# Side-chain changes in an antibody Fv designed against the head-to-tail stopper

An arginine on a short helix marked the binding site on the head-to-tail stopper, with a lysine beside it, a hydrophobic patch nearby and an acidic C-terminal tail beyond. The binder was an antibody Fv. All structures and effects on binding described here were computed rather than measured, and may be mistaken.

Target sequence: MNAVVRKARKKPVDIEFMVWPGGAASATPVINWVLEMGGTARWREADATLPELITIDTLEGTMQASPGDVIIRGVEGEFYPCKPGIFRKTYDILEED

Starting Fv: VH: QVQLVQSGAEVKKPGASVKVSCKASGYISTLSYWHWVRQAPGQGLEWMGETNLKYNIITYNEKFKGKATMTRDTSTSTAYMELSSLRSEDTAVYYCTIEARKLSALEYWGQGTLVTVSS VL: DIVMTQTPLSLSVTPGQPASISCRSSQSLLDSDGKDYLEWYLQKPGQSPKLLIYKASNRLSGVPDRFSGSGSGTGFTLKISRVEAEDVGVYYCFQSSVTPYTFGGGTKLEIK

Structure prediction before any mutation:
């Protein structure tokens, strides 16, 4: 039997997020949030060859967030970075005016 | 009824910077996305980027990353766009526009700001 | 980047006659929610662009019903059933499906 592309739709669930605009000062509350919720994250300053990053350790490996990324806490309590354009396309912000 | 009022026309020399402002009057959800669109003389429209004013969730068109910096002041319902290292090719009208959340479309437009870069 | 191709580049129409403007995208604008993120704007001479149609076929409140949008996927059409003098300007299609969002090149409508 050959693999076949199938379709599914995600169940709607609420998530939590913070935005990291870049810089060490703004990274601290994001890292603290991750650490307080049982995750691991570190800020890495830029050098001559590499830009600044926040690294987030997951069970499946290390993921990296760039300035402007959204940091998401998923339904299992897991943390992962998301590009702002992808975040906009895939999530509705729940707080109404 | 919503109105967007942009800052006035600017004349700049190559290498300078300019900061264009866009102020909204009337009710706009803080979760609405604000966009910048440029139009060079005699040319079409070009999307530059968007921001969510409340959370500062920003996506730039990669073409303008490093050239344009979008910022905002939520307390005054004002968005800003700064253009750095200006060149003659940056001469354009720069529009501020706000997406209506219900439509997911650019319903509200500022009057545009002409930035002229000349040596 | 999604390339948006408009045809024709210009139109000259007798008042009261129909007009049709085509917009083709280099990839599908149909999102996972079943909606095409395609918009039509009119820029009248000396003015800012104004929204006419959103999500391919929805007319903005206050836009005359002689304007209609249709199409899905990669092919879209704006129709004006009876052109009036106030319809003069440049019409742009715009995709808001995939960043960077992109405009078509524009179609200039004139009265002859």
């Amino acid at each position: 039997m050959n693999a076949v592309v199938r379709k599914a739709r995600k169940k709607p669930v609420d998530i939590e997020f913070m935005v990291w605009p870049g810089g060490a000062a703004s990274a601290t509350p994001v890292i603290n949030w991750v650490l307080e919720m049982g995750g691991t994250a570190r800020w890495r300053e830029a050098d001559a060859t590499l830009p600044e990053l926040i690294t987030i350790d997951t069970l499946e490996g290390t993921m990296q967030a760039s300035p402007g990324d959204v940091i998401i806490r998923g339904v299992e309590g897991e943390f992962y970075p998301c590009k702002p354009g992808i975040f906009r396309k895939t999530y509705d912000i729940l707080e109404e005016d | 009824q919503v109105q967007l009022v942009q800052s006035g026309a600017e004349v700049k020399k190559p290498g300078a910077s300019v900061k264009v402002s866009c102020k909204a009057s009337g009710y706009i959800s803080t979760l609405s996305y604000w966009h910048w669109v440029r139009q060079a003389p005699g040319q079409g429209l070009e999307w530059m980027g968007e921001t969510n004013l409340k959370y500062n969730i920003i996506t730039y068109n990669e073409k303008f990353k490093g050239k344009a910096t979008m910022t905002r002041d939520t307390s005054t319902s004002t968005a800003y766009m700064e253009l750095s290292s200006l060149r003659s090719e940056d001469t354009a009208v720069y529009y501020c526009t706000i997406e209506a959340r219900k439509l997911s479309a650019l319903e509200y437009w500022g009057q545009g700001t002409l930035v002229t870069v000349s040596s | 980047d999604i390339v948006m191709t408009q045809t024709p580049l210009s139109l000259s129409v007798t008042p009261g006659q129909p007009a049709s403007i085509s917009c083709r995208s280099s990839q599908s604008l149909l999102d996972s929610d079943g909606k095409d993120y395609l918009e039509w704007y009119l820029q009248k001479p000396g003015q800012s662009p104004k929204l006419l149609i959103y999500k391919a076929s929805n007319r903005l409140s206050g836009v005359p019903d002689r304007f209609s949008g249709s199409g899905s996927g990669t092919g879209f059409t704006l129709k004006i059933s009876r052109v009036e003098a106030e319809d003069v300007g440049v019409y742009y299609c715009f995709q808001s499906s995939v960043t960077p969002y992109t405009f078509g090149g524009g179609t200039k409508l004139e009265i002859k």

Binder residues carry the prefix H: for the heavy chain or L: for the light chain, and target residues have no prefix. Numbering is sequential along each chain and follows no antibody scheme.

In the starting model, H:Glu50 and H:Glu99 formed salt bridges with that arginine, Arg88. CDR-H2 covered the hydrophobic patch around Phe17, Val19 and Phe87, while CDR-H1 met the tail. Each mutant was built from and compared with the baseline, meaning the best design up to that point.

## The acidic tail and its heavy-chain neighbours

The first mutant, with phenylalanine in place of H:Leu31 and lysine in place of H:Asn52, was predicted to bind far worse. H:Leu31 in CDR-H1 had rested against Ile93 and Glu95, and H:Asn52 in CDR-H2 had grazed Ile93. The mutant could not be placed reliably, so crowding or an unwelcome charge beside hydrophobic Ile93 remained only possible explanations.

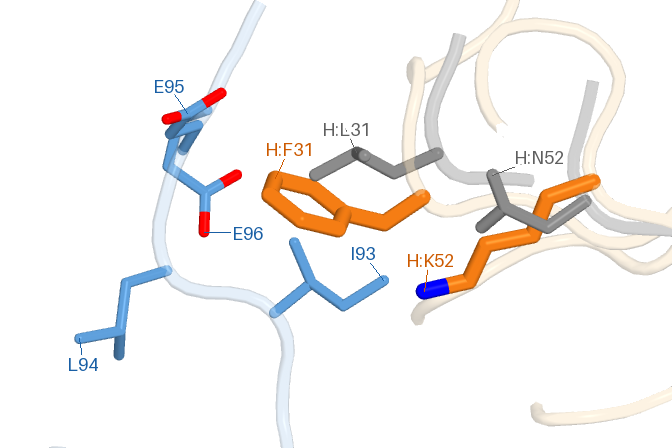
Phenylalanine in place of H:Leu31 and lysine in place of H:Asn52, overlaid on the baseline pose near Ile93 and Glu95, with old side chains gray, new ones orange and target residues blue. The close-ups each come from a single predicted structure, whose polar contacts are dashed; the discussion ignores those that don't recur across predictions.

Glutamate in place of H:Thr30, with phenylalanine in place of H:Asn52, also ranked far worse. The threonine had hydrogen-bonded to the terminal Asp97 through its backbone and side chain. An acid there may have repelled the tail, although no dependable complex emerged and the new ring could also have contributed.

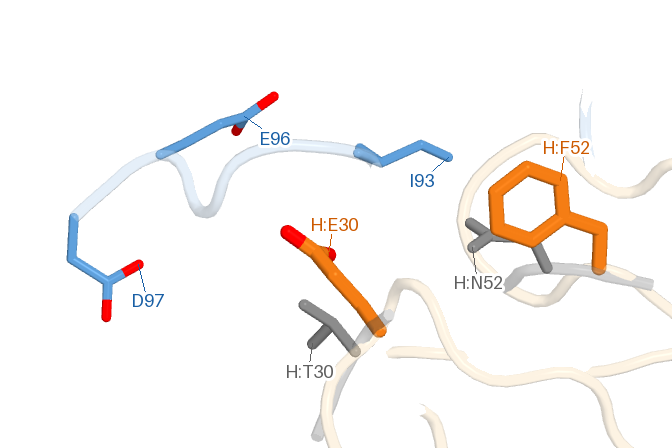
Glutamate in place of H:Thr30 and phenylalanine in place of H:Asn52, with Ile93, Glu96 and Asp97.

Asparagine in place of H:Arg101 and glutamine in place of L:Asp31 left the ranking about the same, and were not kept. The original residues, in CDR-H3 and CDR-L1, had formed salt bridges with Glu96 and Lys89 respectively, whereas the neutral amides found no lasting partners. CDR-H1 also lost hydrogen bonds to Asp97. New contacts from L:Ser96 and L:Tyr101 to Lys89 may have compensated.

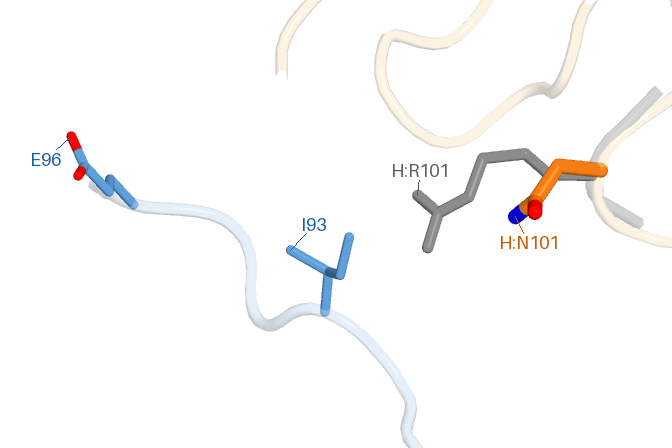
Asparagine in place of H:Arg101, with Ile93 and Glu96.

Serine in place of H:Tyr33 and glutamine in place of H:Tyr55 were predicted to weaken binding greatly. H:Tyr33 had lain against Arg88, while H:Tyr55 had covered Phe17 and Ile93 and hydrogen-bonded to Glu95. The mutant's binding mode was uncertain, but smaller polar side chains probably could not replace the broad packing surfaces of the rings.

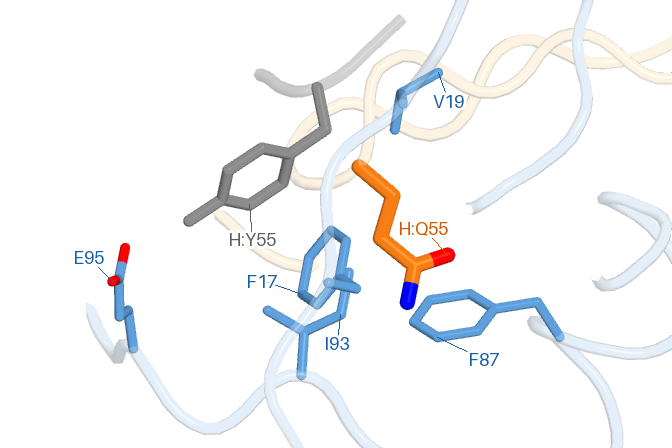
Glutamine in place of H:Tyr55, overlaid on the baseline pose near Phe17, Val19, Phe87, Ile93 and Glu95.

With tyrosine in place of H:Thr30 and aspartate in place of H:His35, the Fv ranked worse. The threonine had held Asp97, and the histidine had only brushed Arg88. An extra acid near that arginine might seem attractive, but H:Glu50 and H:Glu99 already paired with it. No trustworthy structure was available to show which change did the harm.

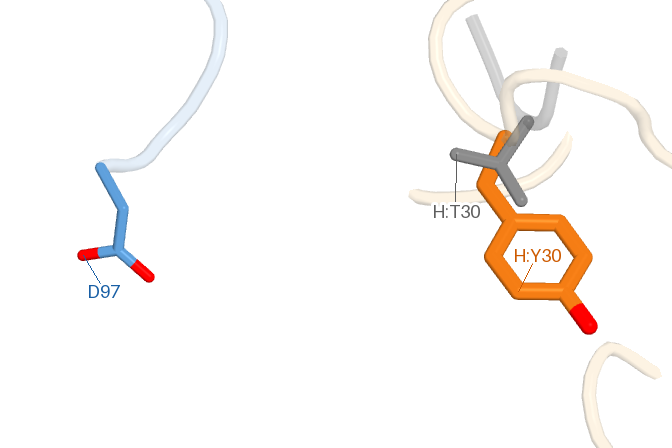
Tyrosine in place of H:Thr30, with Asp97.

## The basic helix and adjoining surfaces

Threonine in place of L:Ser96 and phenylalanine in place of L:Thr99 were predicted to strengthen binding, and both entered the baseline. Neither original CDR-L3 residue had engaged the target consistently. Now the backbone of L:Thr96 hydrogen-bonded to Lys89, and L:Phe99 lay across Gly85, Arg88 and Lys89. L:Tyr101 also engaged Lys89 and H:Arg101 bonded to the Ile93 backbone, although H:Thr59 lost its bond to Gly85. Glycine leaves room on a helix surface, and the long stems of arginine and lysine offer nonpolar packing, which plausibly suited the ring.

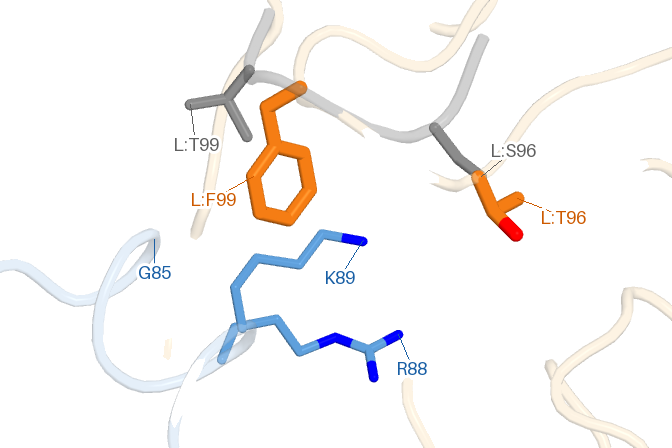
Phenylalanine in place of L:Thr99 and threonine in place of L:Ser96, with Gly85, Arg88 and Lys89.

A mutant carrying tryptophan in place of H:Tyr33 and arginine in place of H:Ile58 ranked about level with the new baseline and was set aside. Tryptophan packed against Arg88 as tyrosine had, suggesting that either aromatic face could serve. H:Arg58, like the isoleucine before it, made only glancing contact with Pro84.

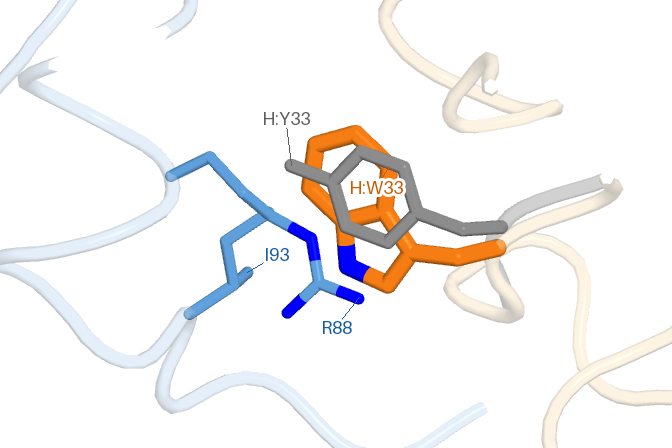
Tryptophan in place of H:Tyr33, with Arg88 and Ile93.

Leucine in place of H:Tyr33, combined with phenylalanine in place of H:Tyr55, ranked far worse. The tyrosines had packed against Arg88 and against Phe17 and Ile93, respectively. Leucine lacks the aromatic face that can attract an arginine, and phenylalanine lacks tyrosine's hydroxyl. Either loss could have mattered, and the modelled complex was too uncertain to distinguish them.

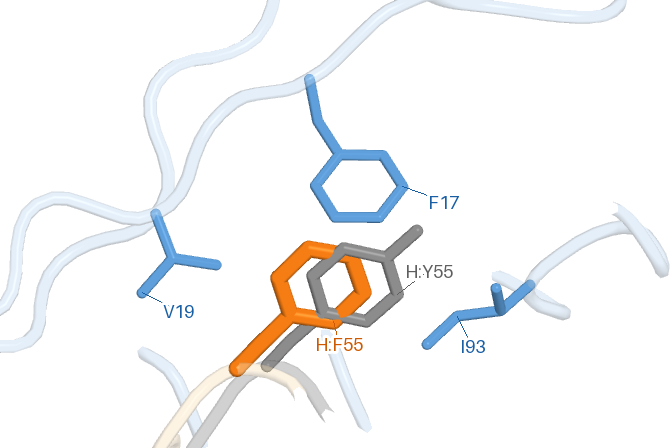
Phenylalanine in place of H:Tyr55, overlaid on the baseline pose near Phe17, Val19 and Ile93.

The Fv with leucine in place of H:Asn52 and lysine in place of H:Ser104 was predicted to bind better and became the baseline. In CDR-H3, where serine had lacked a stable partner, H:Lys104 formed a salt bridge with Asp92. H:Leu52 touched Ile93 only lightly, as asparagine had. Elsewhere, H:Arg101 gained a hydrogen bond to the Glu95 backbone, and H:Glu50 lost its packing against Arg88. The new charge pair offered a likely explanation, though neither change was tested alone.

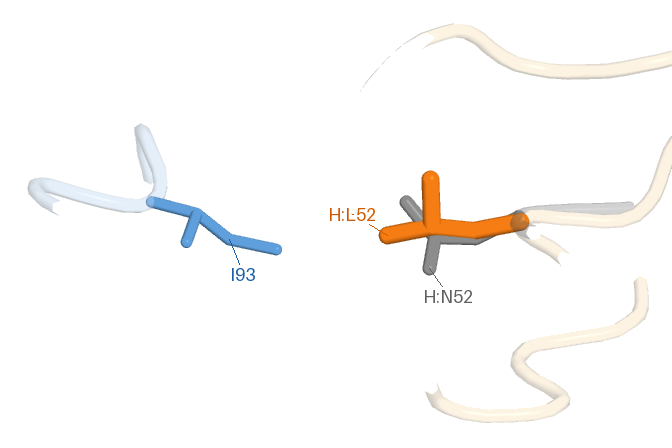
Leucine in place of H:Asn52, with Ile93.

Arginine in place of H:Tyr27 and lysine in place of H:Tyr33 were predicted to weaken binding sharply. H:Tyr27 had hydrogen-bonded to Asp97, and H:Tyr33 had supported Arg88. No reliable arrangement was found for the mutant, but exchanging a ring for a positive charge beside Arg88 could have both removed packing and added repulsion.

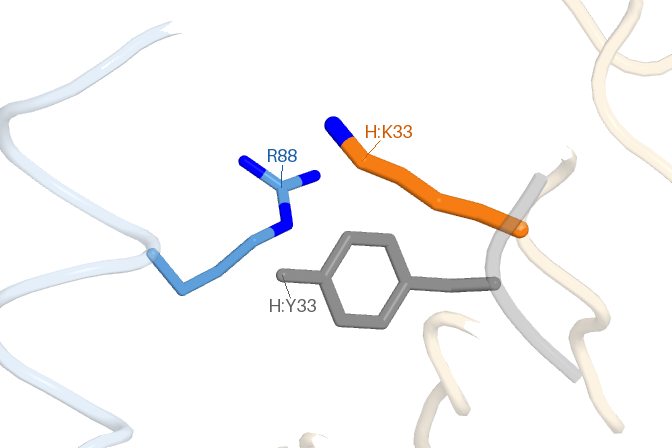
Lysine in place of H:Tyr33, with Arg88.

Phenylalanine in place of H:Leu53, together with lysine in place of L:Ser97, ranked better, and both were carried forward. Their own contacts did not explain the gain: neither H:Leu53 nor H:Phe53 held the target, and L:Lys97 kept the backbone hydrogen bond that serine had made to Lys89. The effect may have been indirect, since H:Glu50 regained its packing against Arg88 and H:Leu52 settled onto Ile93 as H:Tyr55 left it.

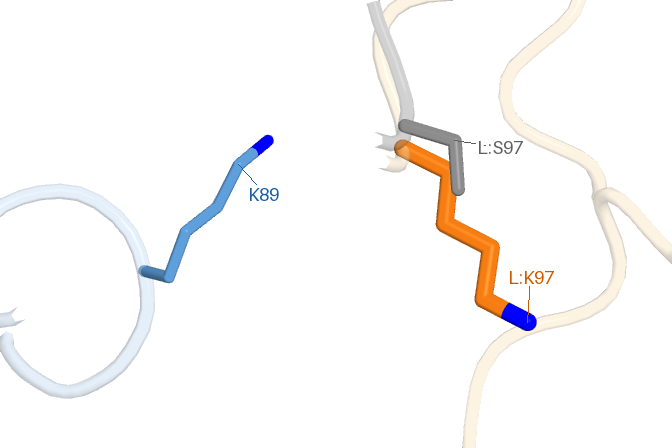
Lysine in place of L:Ser97, with Lys89.

Glycine in place of H:Ser29 and serine in place of L:Thr96 made little difference to predicted binding, so the baseline stood. Glycine gave up the serine's hydrogen bond to Asp97, but the backbone of H:Leu31 bonded to that residue instead. The restored L:Ser96 kept the backbone bond to Lys89, hinting that threonine was not essential there.

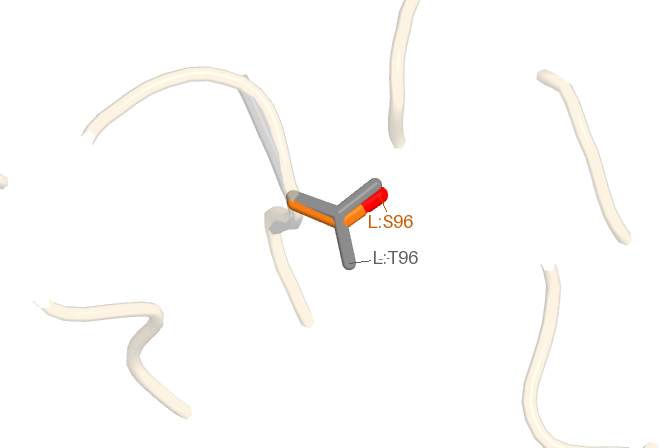
Serine in place of L:Thr96.

## The surface around Ile93

Isoleucine in place of H:Leu52 and phenylalanine in place of H:Arg101 gave a mutant predicted to bind worse. Isoleucine, which branches closer to the backbone, only skimmed Ile93 where leucine had packed against it. Phenylalanine could not reproduce the arginine's hydrogen bonds to the backbone of Ile93 and Glu95, and made no persistent contact. The return of H:Tyr55 to Ile93 apparently did not offset these losses.

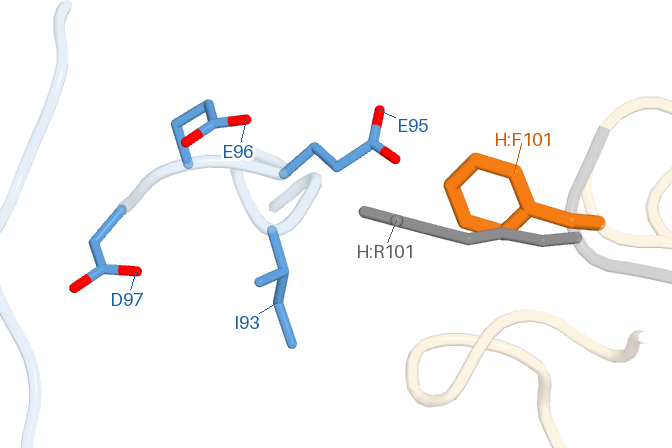
Phenylalanine in place of H:Arg101, with Ile93, Glu95, Glu96 and Asp97.

Phenylalanine in place of H:Leu52, paired with arginine in place of H:Glu107, likewise ranked worse. The ring still packed against Ile93, and neither H:Glu107 nor H:Arg107 engaged the target steadily. H:Tyr55 gained contacts with Ile93 and Glu96, but H:Leu31 left Ile93, and H:Ser29 and the H:Thr30 backbone lost their bonds to Asp97. The larger ring may have displaced CDR-H1, although an indirect effect of the charge reversal could not be excluded.

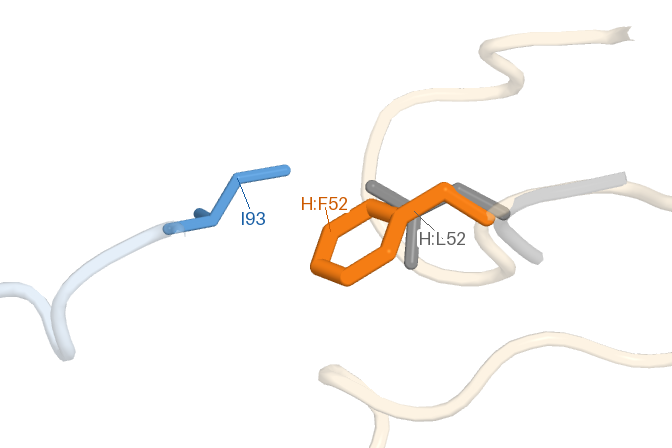
Phenylalanine in place of H:Leu52, with Ile93.

## The light-chain edge and the hydrophobic patch

Asparagine in place of L:Asp36 and arginine in place of L:Lys97 ranked about the same and were not adopted. Neither aspartate nor asparagine at this CDR-L1 position made a lasting contact. L:Arg97 preserved the hydrogen bond to Lys89, as might be expected for a bond made by the binder's backbone.

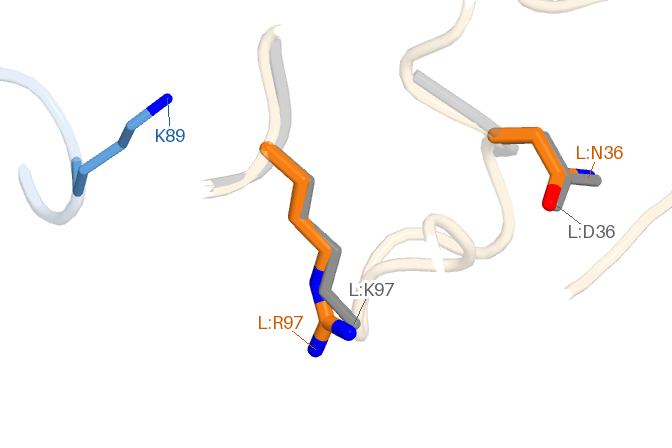
Arginine in place of L:Lys97 and asparagine in place of L:Asp36, with Lys89.

With aspartate in place of H:Tyr55 and arginine in place of L:Thr96, the Fv was predicted to bind far worse. H:Asp55 still touched Phe17 but lost the tyrosine's packing and hydrogen bond with Glu95. That glutamate switched its salt bridge from H:Lys54 to H:Arg101, and CDR-H1 lost bonds to Asp97. L:Arg96 kept the backbone bond to Lys89 but brought positive charge close to Arg88. Repulsion between like charges may therefore have acted at both the tail and the helix.

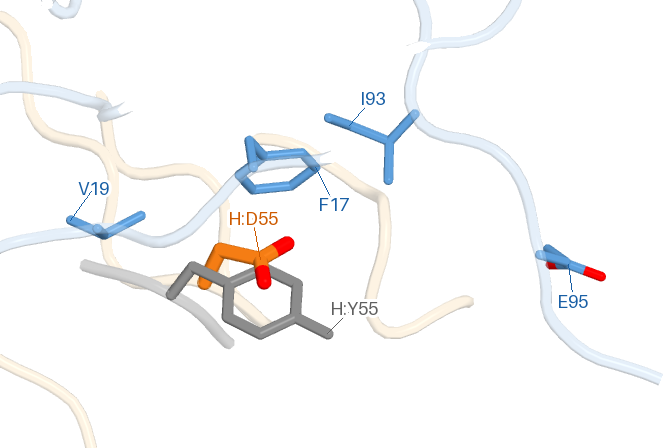
Aspartate in place of H:Tyr55, with Phe17, Val19, Ile93 and Glu95.

Tryptophan in place of both L:Phe99 and L:Tyr101 was predicted to weaken binding. L:Trp99 covered the same helix residues as phenylalanine had. L:Trp101, however, leaned on Arg88 and gave up the tyrosine's packing and hydrogen bond with Lys89, which also lost its bond to L:Thr96. The bulkier rings seemed to disturb the fit around that lysine.

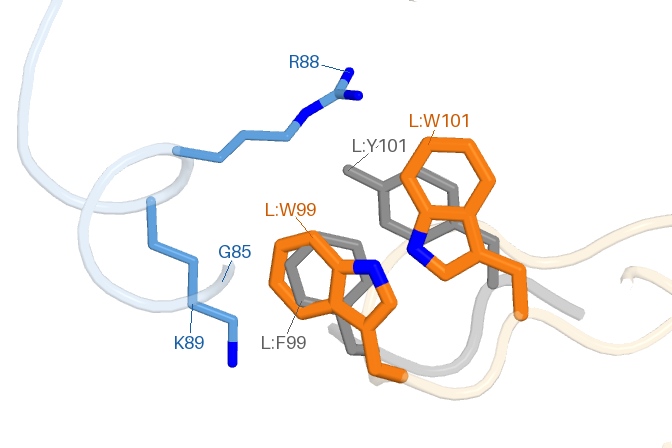
Tryptophan in place of L:Phe99 and L:Tyr101, with Gly85, Arg88 and Lys89.

## The whole interface

The best design carried H:Leu52, H:Phe53, H:Lys104, L:Thr96, L:Lys97 and L:Phe99. It ranked far better than the starting Fv, and its interface was predicted with confidence.

Final Fv: VH: QVQLVQSGAEVKKPGASVKVSCKASGYISTLSYWHWVRQAPGQGLEWMGETLFKYNIITYNEKFKGKATMTRDTSTSTAYMELSSLRSEDTAVYYCTIEARKLKALEYWGQGTLVTVSS VL: DIVMTQTPLSLSVTPGQPASISCRSSQSLLDSDGKDYLEWYLQKPGQSPKLLIYKASNRLSGVPDRFSGSGSGTGFTLKISRVEAEDVGVYYCFQTKVFPYTFGGGTKLEIK

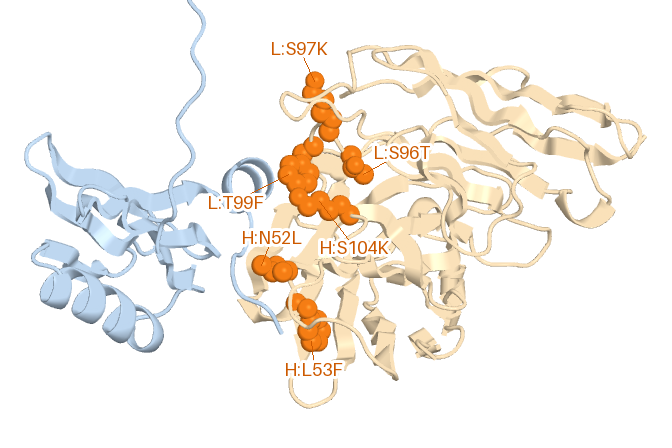
The final complex, with the target pale blue, the binder pale orange and side chains that differ from the start as orange spheres.

At the basic helix, the predictions favored acids and aromatic rings. H:Glu50 and H:Glu99 paired with Arg88, and tyrosine or tryptophan at H:33 packed against it. L:Phe99 covered the surface at Gly85, while L:Tyr101 and the backbone of L:96 and L:97 held Lys89.

On the hydrophobic surface, they favored H:Ile57 against Val19, Val70, Pro84 and Phe87, leucines at H:31 and H:52 against Ile93, and H:Tyr55 spanning Phe17 and Glu95. Along the acidic tail, they favored positive charges and hydrogen-bond donors: H:Lys104 for Asp92, H:Lys54 for Glu95, H:Arg101 for the target backbone and H:Thr30 for Asp97.

The predictions disfavored mutants that removed the ring at H:33, replaced H:Tyr55 or H:Thr30, placed acids beside the tail or bases beside Arg88, or introduced bulkier rings at H:31, H:52 or L:101. Because every mutant carried a pair of changes, these preferences at individual positions remained inferences.